Designing a nanobody against the nitrite reductase (NAD(P)H) small subunit

Target, the nitrite reductase (NAD(P)H) small subunit or a domain of it: MLEDVCSLEELAEGRPTVVKLKGREIAIIRWRDEVHAVRNICPHQTQSFSCANVRPNFTAGHVGGLAVDVADPVMVCPVHTWSFHLKTGRCTVDESLRIRRYETVVQDGRLLIDVSS

Starting nanobody, numbered sequentially along the chain: QVQLVESGGGLVQAGDSLRLACAASGITGNDFAIGWFRQAPGKEREYIARILQYDGRAYYADSVKGRYTISRDNAKNTAYLQMNSLKPEDTANYYCAAQPDNVVGTGAENYDYWGQGTQVTVSS

Co-folded model of the target and the binder:
């Protein structure tokens, strides 16, 4: 069931925004032309993602350098260095850990979230 | 201690305008939003509008878009709801509420602080 959340314009690029929806607390991240919704609790600890840093994932660059993959946004737990791919929910360093993801739909400039997904 | 106090309610006739005020105290900084809800007898609270204190951005429910305007006066820590072209179905108890500005959603559960309400009655 899709639940109406907010106007898309209420979401700042790359900054976690929180909603309480049908008894769940959800972190929402707008990144480029995508919107990601995840359960607002780090699976490693009970910390929320409300102050989490969101950035492109780093990849190996040309010799000795770093590059970024803007199509692979990661969310970094504010308490420790573990990060999670927003597209899959998987932890970058321990694939057994995942954050709970929810399906999102943008319709008529409104964000909707399927809390059953 | 955060307190929100509504004022400006009353009895008006259909087609009239009315301006409600929400005076906030005990809030530090501008990283909050103030929202308005209404509740008619026998119905659940209905989201109306919210305004961000930091930059004054405002958002409206479809049911009131075009008829209501929310505004703020940060010097007085007050938000205002201007209600135009009032209809009998706008009759309700009107509440202001406050939330951190990194919280979204139209549900009442997203608001931490509430006023006690002011009654608006629109006669036909």
């Amino acid at each position: 069931m899709l639940e109406d959340v907010c106007s898309l314009e209420e979401l700042a690029e790359g900054r976690p925004t929180v909603v309480k929806l049908k008894g769940r607390e959800i972190a929402i991240i707008r990144w480029r032309d995508e919107v990601h919704a995840v359960r607002n609790i780090c699976p490693h600890q009970t910390q929320s993602f409300s102050c989490a840093n969101v950035r492109p994932n780093f990849t190996a660059g040309h010799v000795g350098g770093l590059a970024v993959d803007v199509a692979d946004p990661v969310m970094v737990c504010p308490v420790h260095t573990w990060s999670f791919h927003l597209k899959t929910g998987r932890c970058t360093v321990d694939e057994s850990l995942r954050i709970r993801r929810y399906e999102t739909v943008v319709q008529d400039g409104r964000l909707l979230i399927d809390v059953s997904s | 201690q955060v307190q929100l106090v509504e004022s400006g309610g009353g009895l008006v006739q259909a087609g009239d305008s009315l301006r409600l005020a929400c005076a906030a105290s005990g809030i530090t900084g501008n990283d909050f939003a103030i929202g308005w809800f209404r509740q008619a007898p026998g119905k659940e609270r209905e989201y109306i509008a919210r305004i961000l204190q930091y930059d004054g951005r405002a958002y409206y429910a479809d049911s009131v878009k075009g008829r209501y305007t929310i505004s703020r006066d940060n010097a007085k820590n007050t938000a205002y709801l201007q209600m135009n072209s009032l209809k009998p179905e706008d009759t309700a108890n009107y509440y202001c509420a406050a939330q951190p500005d990194n919280v979204v959603g139209t549900g009442a559960e997203n608001y931490d602080y509430w006023g006690q309400g002011t009654q608006v009655t629109v006669s036909s």

Every structure and outcome here is a computer model's prediction, with no laboratory measurement behind it.

1. Changing the binder's glutamine 53 to tryptophan and proline 100 to serine greatly reduces predicted binding. Neither Gln53 in CDR2 nor Pro100 in CDR3 keeps a steady contact with the target, yet the variant cannot be placed on it reliably. The contacts offer no explanation, and the effects of the two edits cannot be separated. The starting design remains the parent, the best design so far and the basis for the next round.

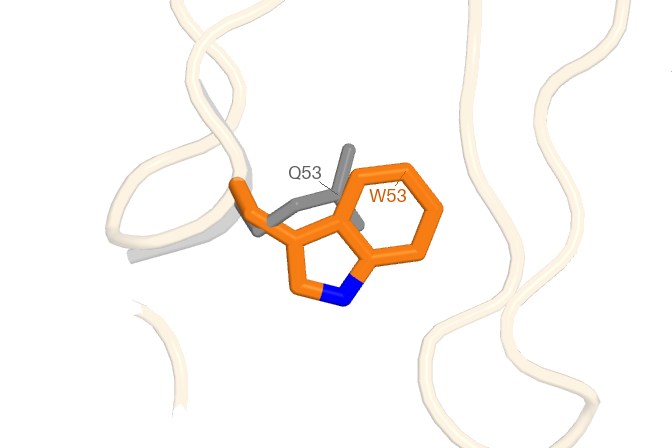
Glutamine 53 to tryptophan, with the old side chain gray and the new one orange; target residues are blue in close-ups, but none is near enough to appear here. Only one of the repeated predictions is pictured each time, with dashes for its possible hydrogen bonds; the text goes by what most predictions agree on, which may be fewer bonds.

2. With tyrosine 59 to leucine, the design ranks worse. In CDR2, Tyr59 rests against the target's Glu10, and Leu59 does the same, while the binder's Arg57 gains a hydrogen bond to the backbone of target Glu9. These contacts do not account for the decline, and they show that an added hydrogen bond need not mean a better design. Tyr59 stays.

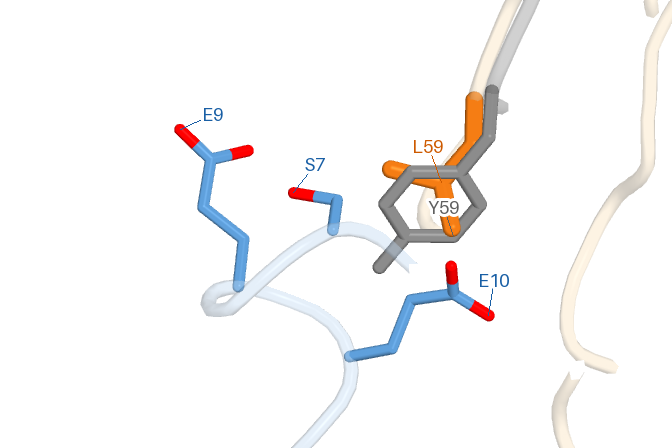
Tyrosine 59 to leucine, beside target Ser7, Glu9 and Glu10.

3. Together, tyrosine 59 to proline, asparagine 102 to lysine and valine 104 to proline are predicted to weaken binding severely. In the parent, Asn102 and Val104 of CDR3 form backbone hydrogen bonds with Val18 in a target strand, and Val104 lies against target Cys6 and Thr17. The variant has no dependable pose. Proline lacks an amide hydrogen and could disrupt such backbone pairing, but any of the edits may contribute. All are dropped.

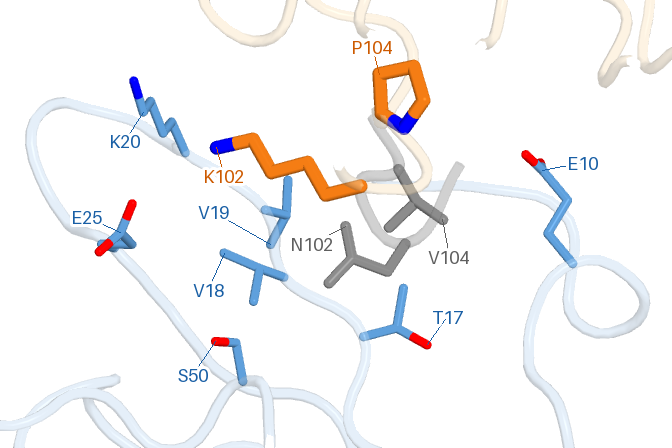
Valine 104 to proline and asparagine 102 to lysine, overlaid on the parent's pose near target Thr17, Val18, Val19 and Lys20.

4. The predicted effect of tyrosine 59 to threonine with valine 104 to phenylalanine is strongly negative. Both edits replace side chains that pack against the target, and no convincing complex emerges. A phenyl ring may be too large for valine's place by target Cys6 and Thr17, although the edit at position 59 could also be responsible. The parent stands.

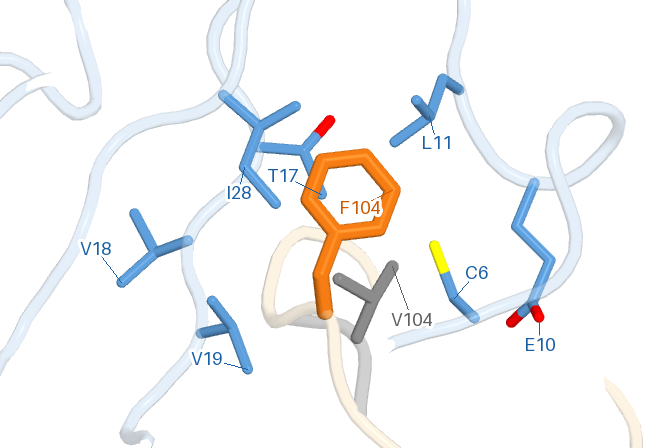
Valine 104 to phenylalanine, overlaid on the parent's pose among target Cys6, Leu11, Thr17 and Val19.

5. A variant carrying arginine 57 to histidine, asparagine 102 to glutamine and glutamate 109 to serine ranks far worse. In the parent, Arg57 only grazes target Glu9, Asn102 pairs with the backbone of target Val18, and Glu109 lies against the oppositely charged target Lys20. With all these sites altered, the binder's placement becomes uncertain and no single edit can be blamed. None is kept.

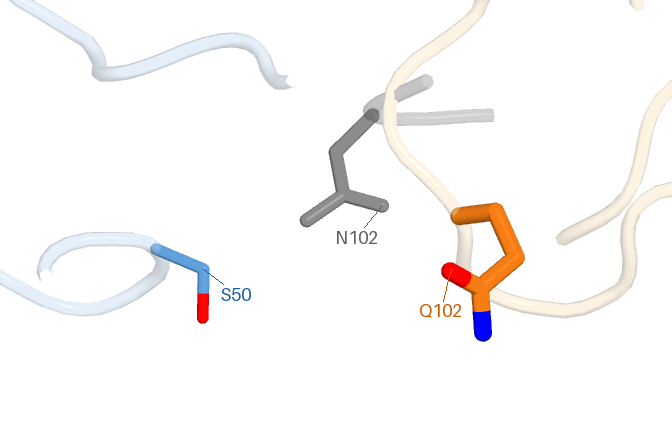
Asparagine 102 to glutamine, overlaid on the parent's pose near target Ser50.

6. Aspartate 101 to proline improves predicted binding. This CDR3 position has no steady target contact before or after the edit. The gains appear in CDR2, where Arg57 now packs against target Glu9 and Tyr59 against target Ser7. The effect is presumably indirect: proline may stiffen the loop in a useful shape, or removing a negative charge may suit a site containing Glu9 and Glu10. The Pro101 design becomes the parent.

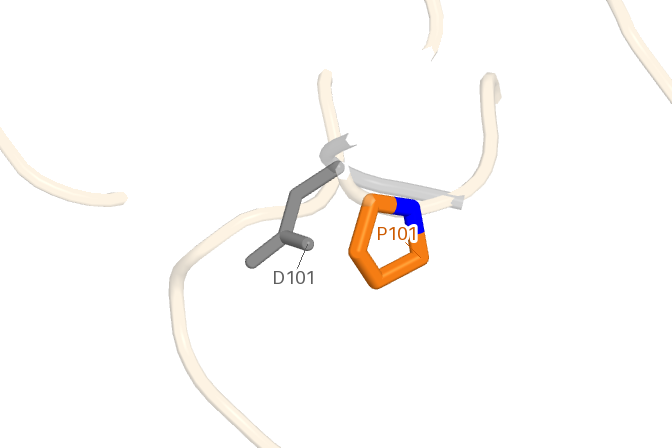
Aspartate 101 to proline, with no target residue close enough to draw.

7. Arginine 50 to serine plus arginine 57 to glutamate is predicted to diminish binding sharply. In the new parent, these CDR2 arginines form salt bridges with a helical stretch of the target, Arg50 with Glu10 and Arg57 with Glu9. The variant finds no reliable placement. A likely reason is that it removes both positive charges and brings a negative one to an acidic patch. Both edits are discarded.

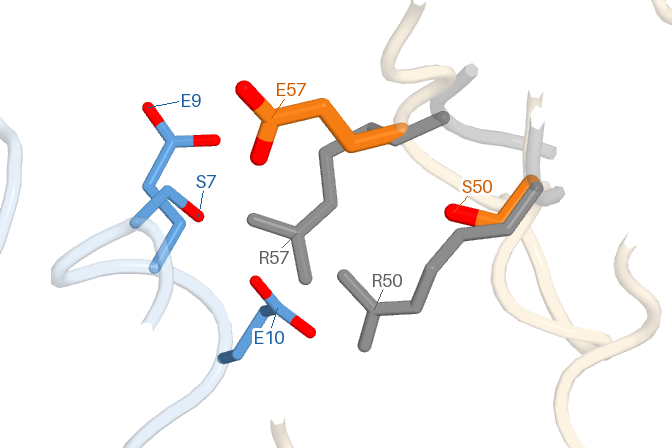
Arginine 57 to glutamate and arginine 50 to serine, with target Ser7, Glu9 and Glu10.

8. After arginine 50 to glycine and asparagine 110 to aspartate, predicted binding is again greatly reduced. Glycine cannot replace the salt bridge to target Glu10. The binder's Asn110 in CDR3 packs against target Lys20 and hydrogen bonds to its backbone, and aspartate lacks the side-chain donor that may make this bond. No trustworthy pose results, and the parent is retained. Both rounds that remove Arg50 fare badly, which suggests that it matters, though neither isolates it.

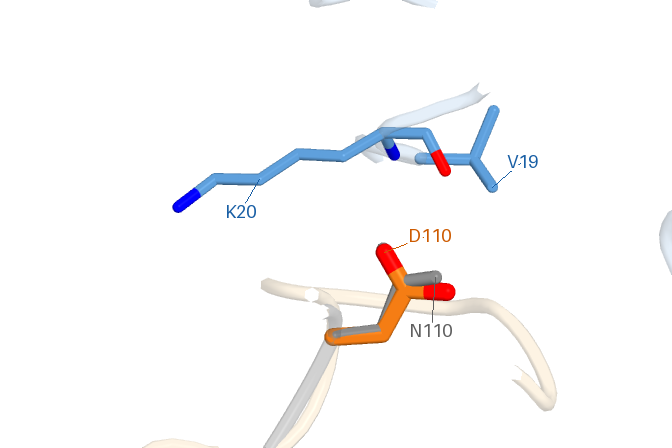
Asparagine 110 to aspartate, overlaid on the parent's pose beside target Val19 and Lys20.

9. Threonine 106 to arginine leaves predicted binding essentially unchanged. Thr106 in CDR3 only brushes target Val5. The longer Arg106 comes close to the target's Arg110, a like charge, and gains no salt bridge, which may be why it brings no benefit here. The edit is not carried forward.

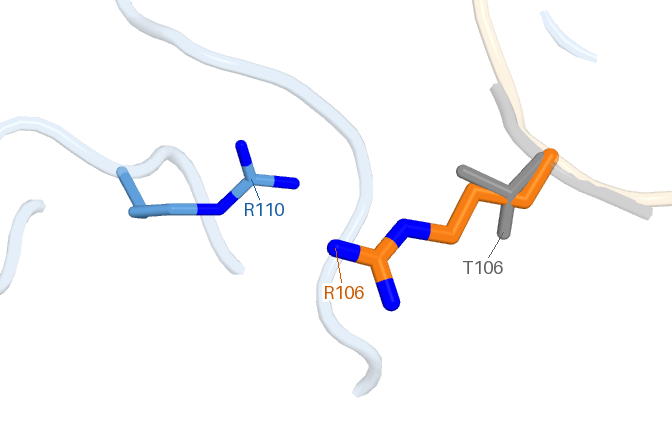
Threonine 106 to arginine, near the target's Arg110.

10. Combining glycine 105 to arginine with threonine 106 to valine has a large negative predicted effect. Gly105 lightly touches target Val5 and Val19, and it directly follows the binder's closely packed Val104. The variant cannot be positioned with confidence. There may be too little room for arginine, or the loop may need glycine's backbone freedom, but a contribution from Val106 cannot be excluded. Neither edit is adopted.

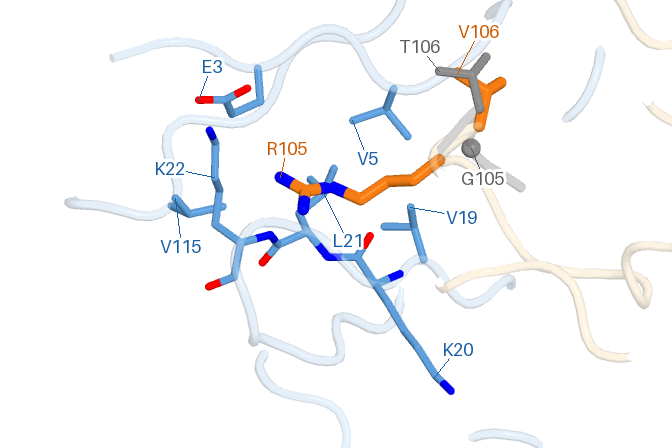
Glycine 105 to arginine and threonine 106 to valine, overlaid on the parent's pose near target Val5, Val19, Lys20 and Leu21.

11. On its own, valine 104 to methionine ranks far worse. The parent's Val104 nestles among target Cys6, Thr17 and Val19 while pairing with the backbone of Val18, whereas the Met104 design has no reliable pose. Methionine is also hydrophobic, so shape seems to be the issue: short, beta-branched valine favors strand geometry and probably fits where a longer side chain cannot. This reading agrees with the proline and phenylalanine rounds. Val104 stays.

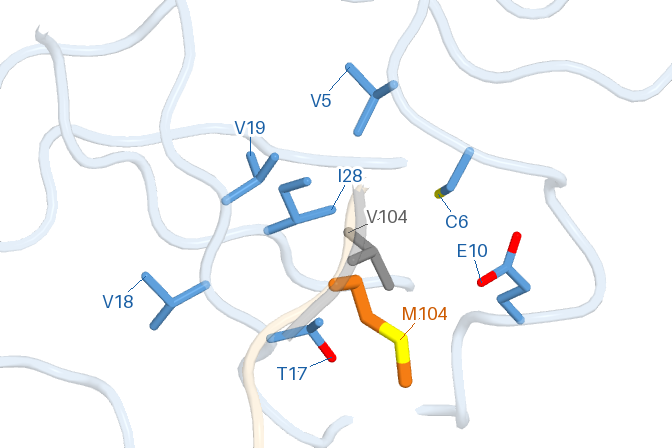
Valine 104 to methionine, among target Cys6, Thr17, Val18 and Val19.

12. With arginine 57 to glutamine and tyrosine 59 to glycine, the design ranks about the same. Gln57 hydrogen bonds to target Glu9 in place of arginine's salt bridge. Gly59 gives up tyrosine's packing against target Ser7 and Glu10, along with its hydrogen bond to Glu9. A neutral polar residue thus appears workable at 57, but the contacts do not explain why losing Tyr59 is tolerated here and costly in round 2. The parent is kept.

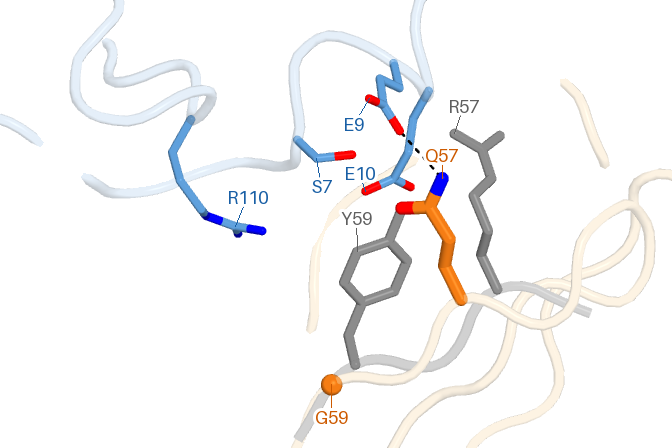
Arginine 57 to glutamine and tyrosine 59 to glycine, with target Ser7, Glu9 and Glu10.

13. Tyrosine 54 to glutamine has a roughly neutral predicted effect. Tyr54 in CDR2 makes only glancing contact with target Glu9, and Gln54 makes no lasting contact, so little seems to be at stake. The parent keeps its tyrosine.

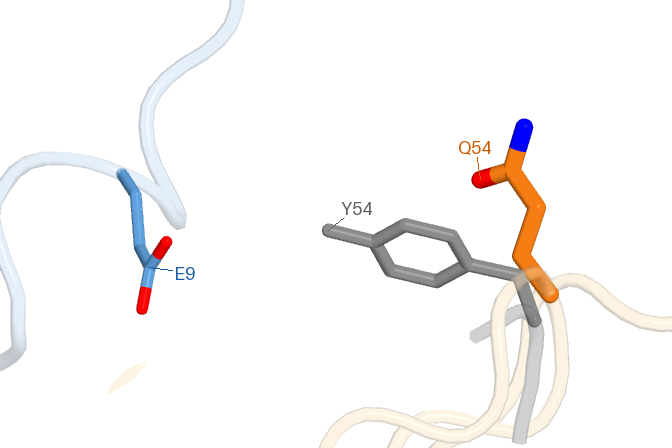
Tyrosine 54 to glutamine, near target Glu9.

14. Aspartate 55 to asparagine, glutamine 99 to arginine and threonine 106 to arginine are jointly predicted to strengthen binding. Where Gln99 in CDR3 has no steady contact, Arg99 forms a salt bridge with target Glu10. Arg106 now packs against target Asp4 and forms a salt bridge with it, although the target's Arg110 is still close. Position 55 makes no steady contact either way, but loses a negative charge. Elsewhere, Val104 gains packing with target Leu11, and Arg57 loses its packing with target Glu9. Better charge complementarity is a plausible cause. Since Arg106 alone is neutral in round 9, the gain appears to need at least one of the other edits. All three enter the parent.

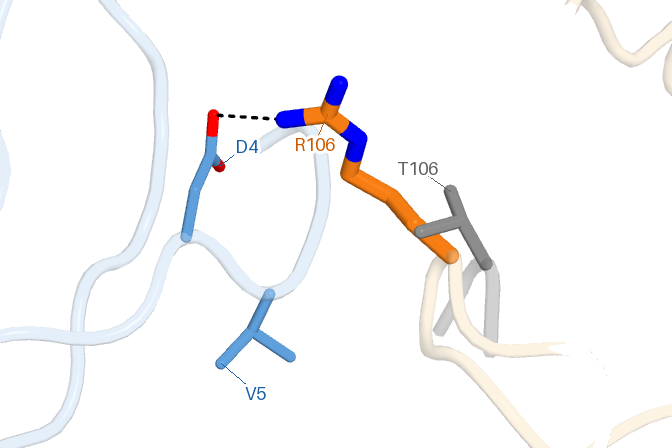
Threonine 106 to arginine, beside target Asp4 and Val5.

15. Glutamine 53 to tryptophan with arginine 57 to asparagine is predicted to boost binding further. Asn57 trades the salt bridge with target Glu9 for a hydrogen bond and packing. Around it, the binder's Leu52 gains packing with Glu9, Asn55 hydrogen bonds to the same glutamate, and Tyr59 hydrogen bonds to target Ser7. The shorter side chain may let CDR2 settle closer. Trp53, like Gln53, has no steady contact, but an indirect role is possible. Its presence here hints that Ser100 is the problem in round 1, though the parents differ. Both edits are carried forward.

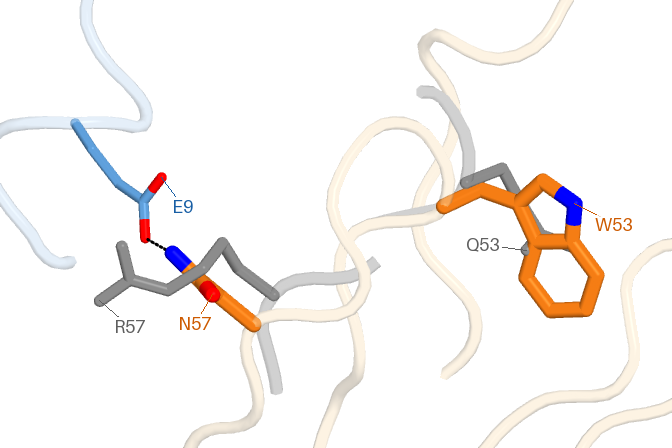
Arginine 57 to asparagine and glutamine 53 to tryptophan, with target Glu9.

16. For tyrosine 54 to phenylalanine, predicted binding is about unchanged. Neither ring holds a steady contact with the target, so the hydroxyl group appears dispensable, in keeping with round 13. The edit is not kept.

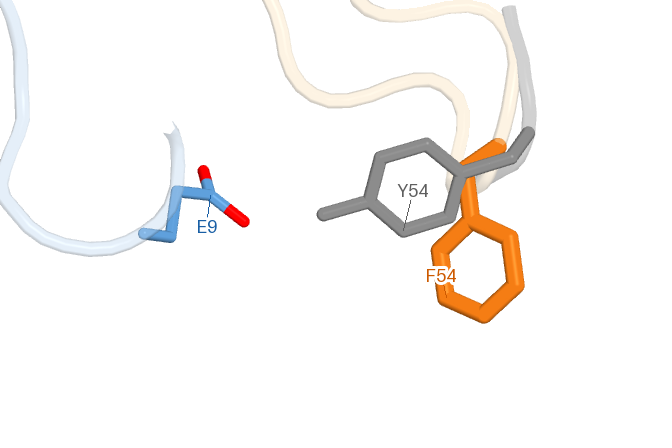
Tyrosine 54 to phenylalanine, near target Glu9.

The best design overall comes from round 15 and carries Trp53, Asn55, Asn57, Arg99, Pro101 and Arg106. It ranks far better than the start, and its interface is predicted with confidence.

Final design: QVQLVESGGGLVQAGDSLRLACAASGITGNDFAIGWFRQAPGKEREYIARILWYNGNAYYADSVKGRYTISRDNAKNTAYLQMNSLKPEDTANYYCAARPPNVVGRGAENYDYWGQGTQVTVSS

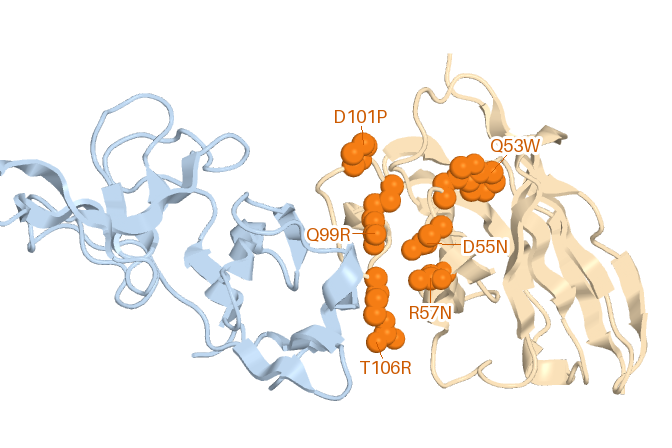
The whole final complex, with the target pale blue, the binder pale orange and the side chains that differ from the start as orange spheres.

The predictions favor a binder whose CDR3 pairs with the backbone of target Val18 through positions 102 and 104. The clearest preference is for compact, branched Val104, seated among target Cys6, Glu10, Leu11, Thr17 and Val19. Nearby, Asn102 hydrogen bonds to target Arg15, and Glu109 and Asn110 lie against target Lys20. Proline at 101 helps without a steady contact of its own.

The target's acidic residues favor different partners. Glu10 takes salt bridges from binder Arg50 and Arg99, and Asp4 pairs with Arg106. Glu9 is well served by the neutral hydrogen bond donors Asn55, Asn57 and Tyr59, with Leu52 packed alongside. Binder position 54 tolerates both substitutions tried.

The predictions argue against a longer side chain at 104 and against leucine at 59. On the less certain evidence of combined edits, they also disfavor removing Arg50, placing an acid at 57 or 110, putting proline at 104, and replacing Pro100 or Gly105.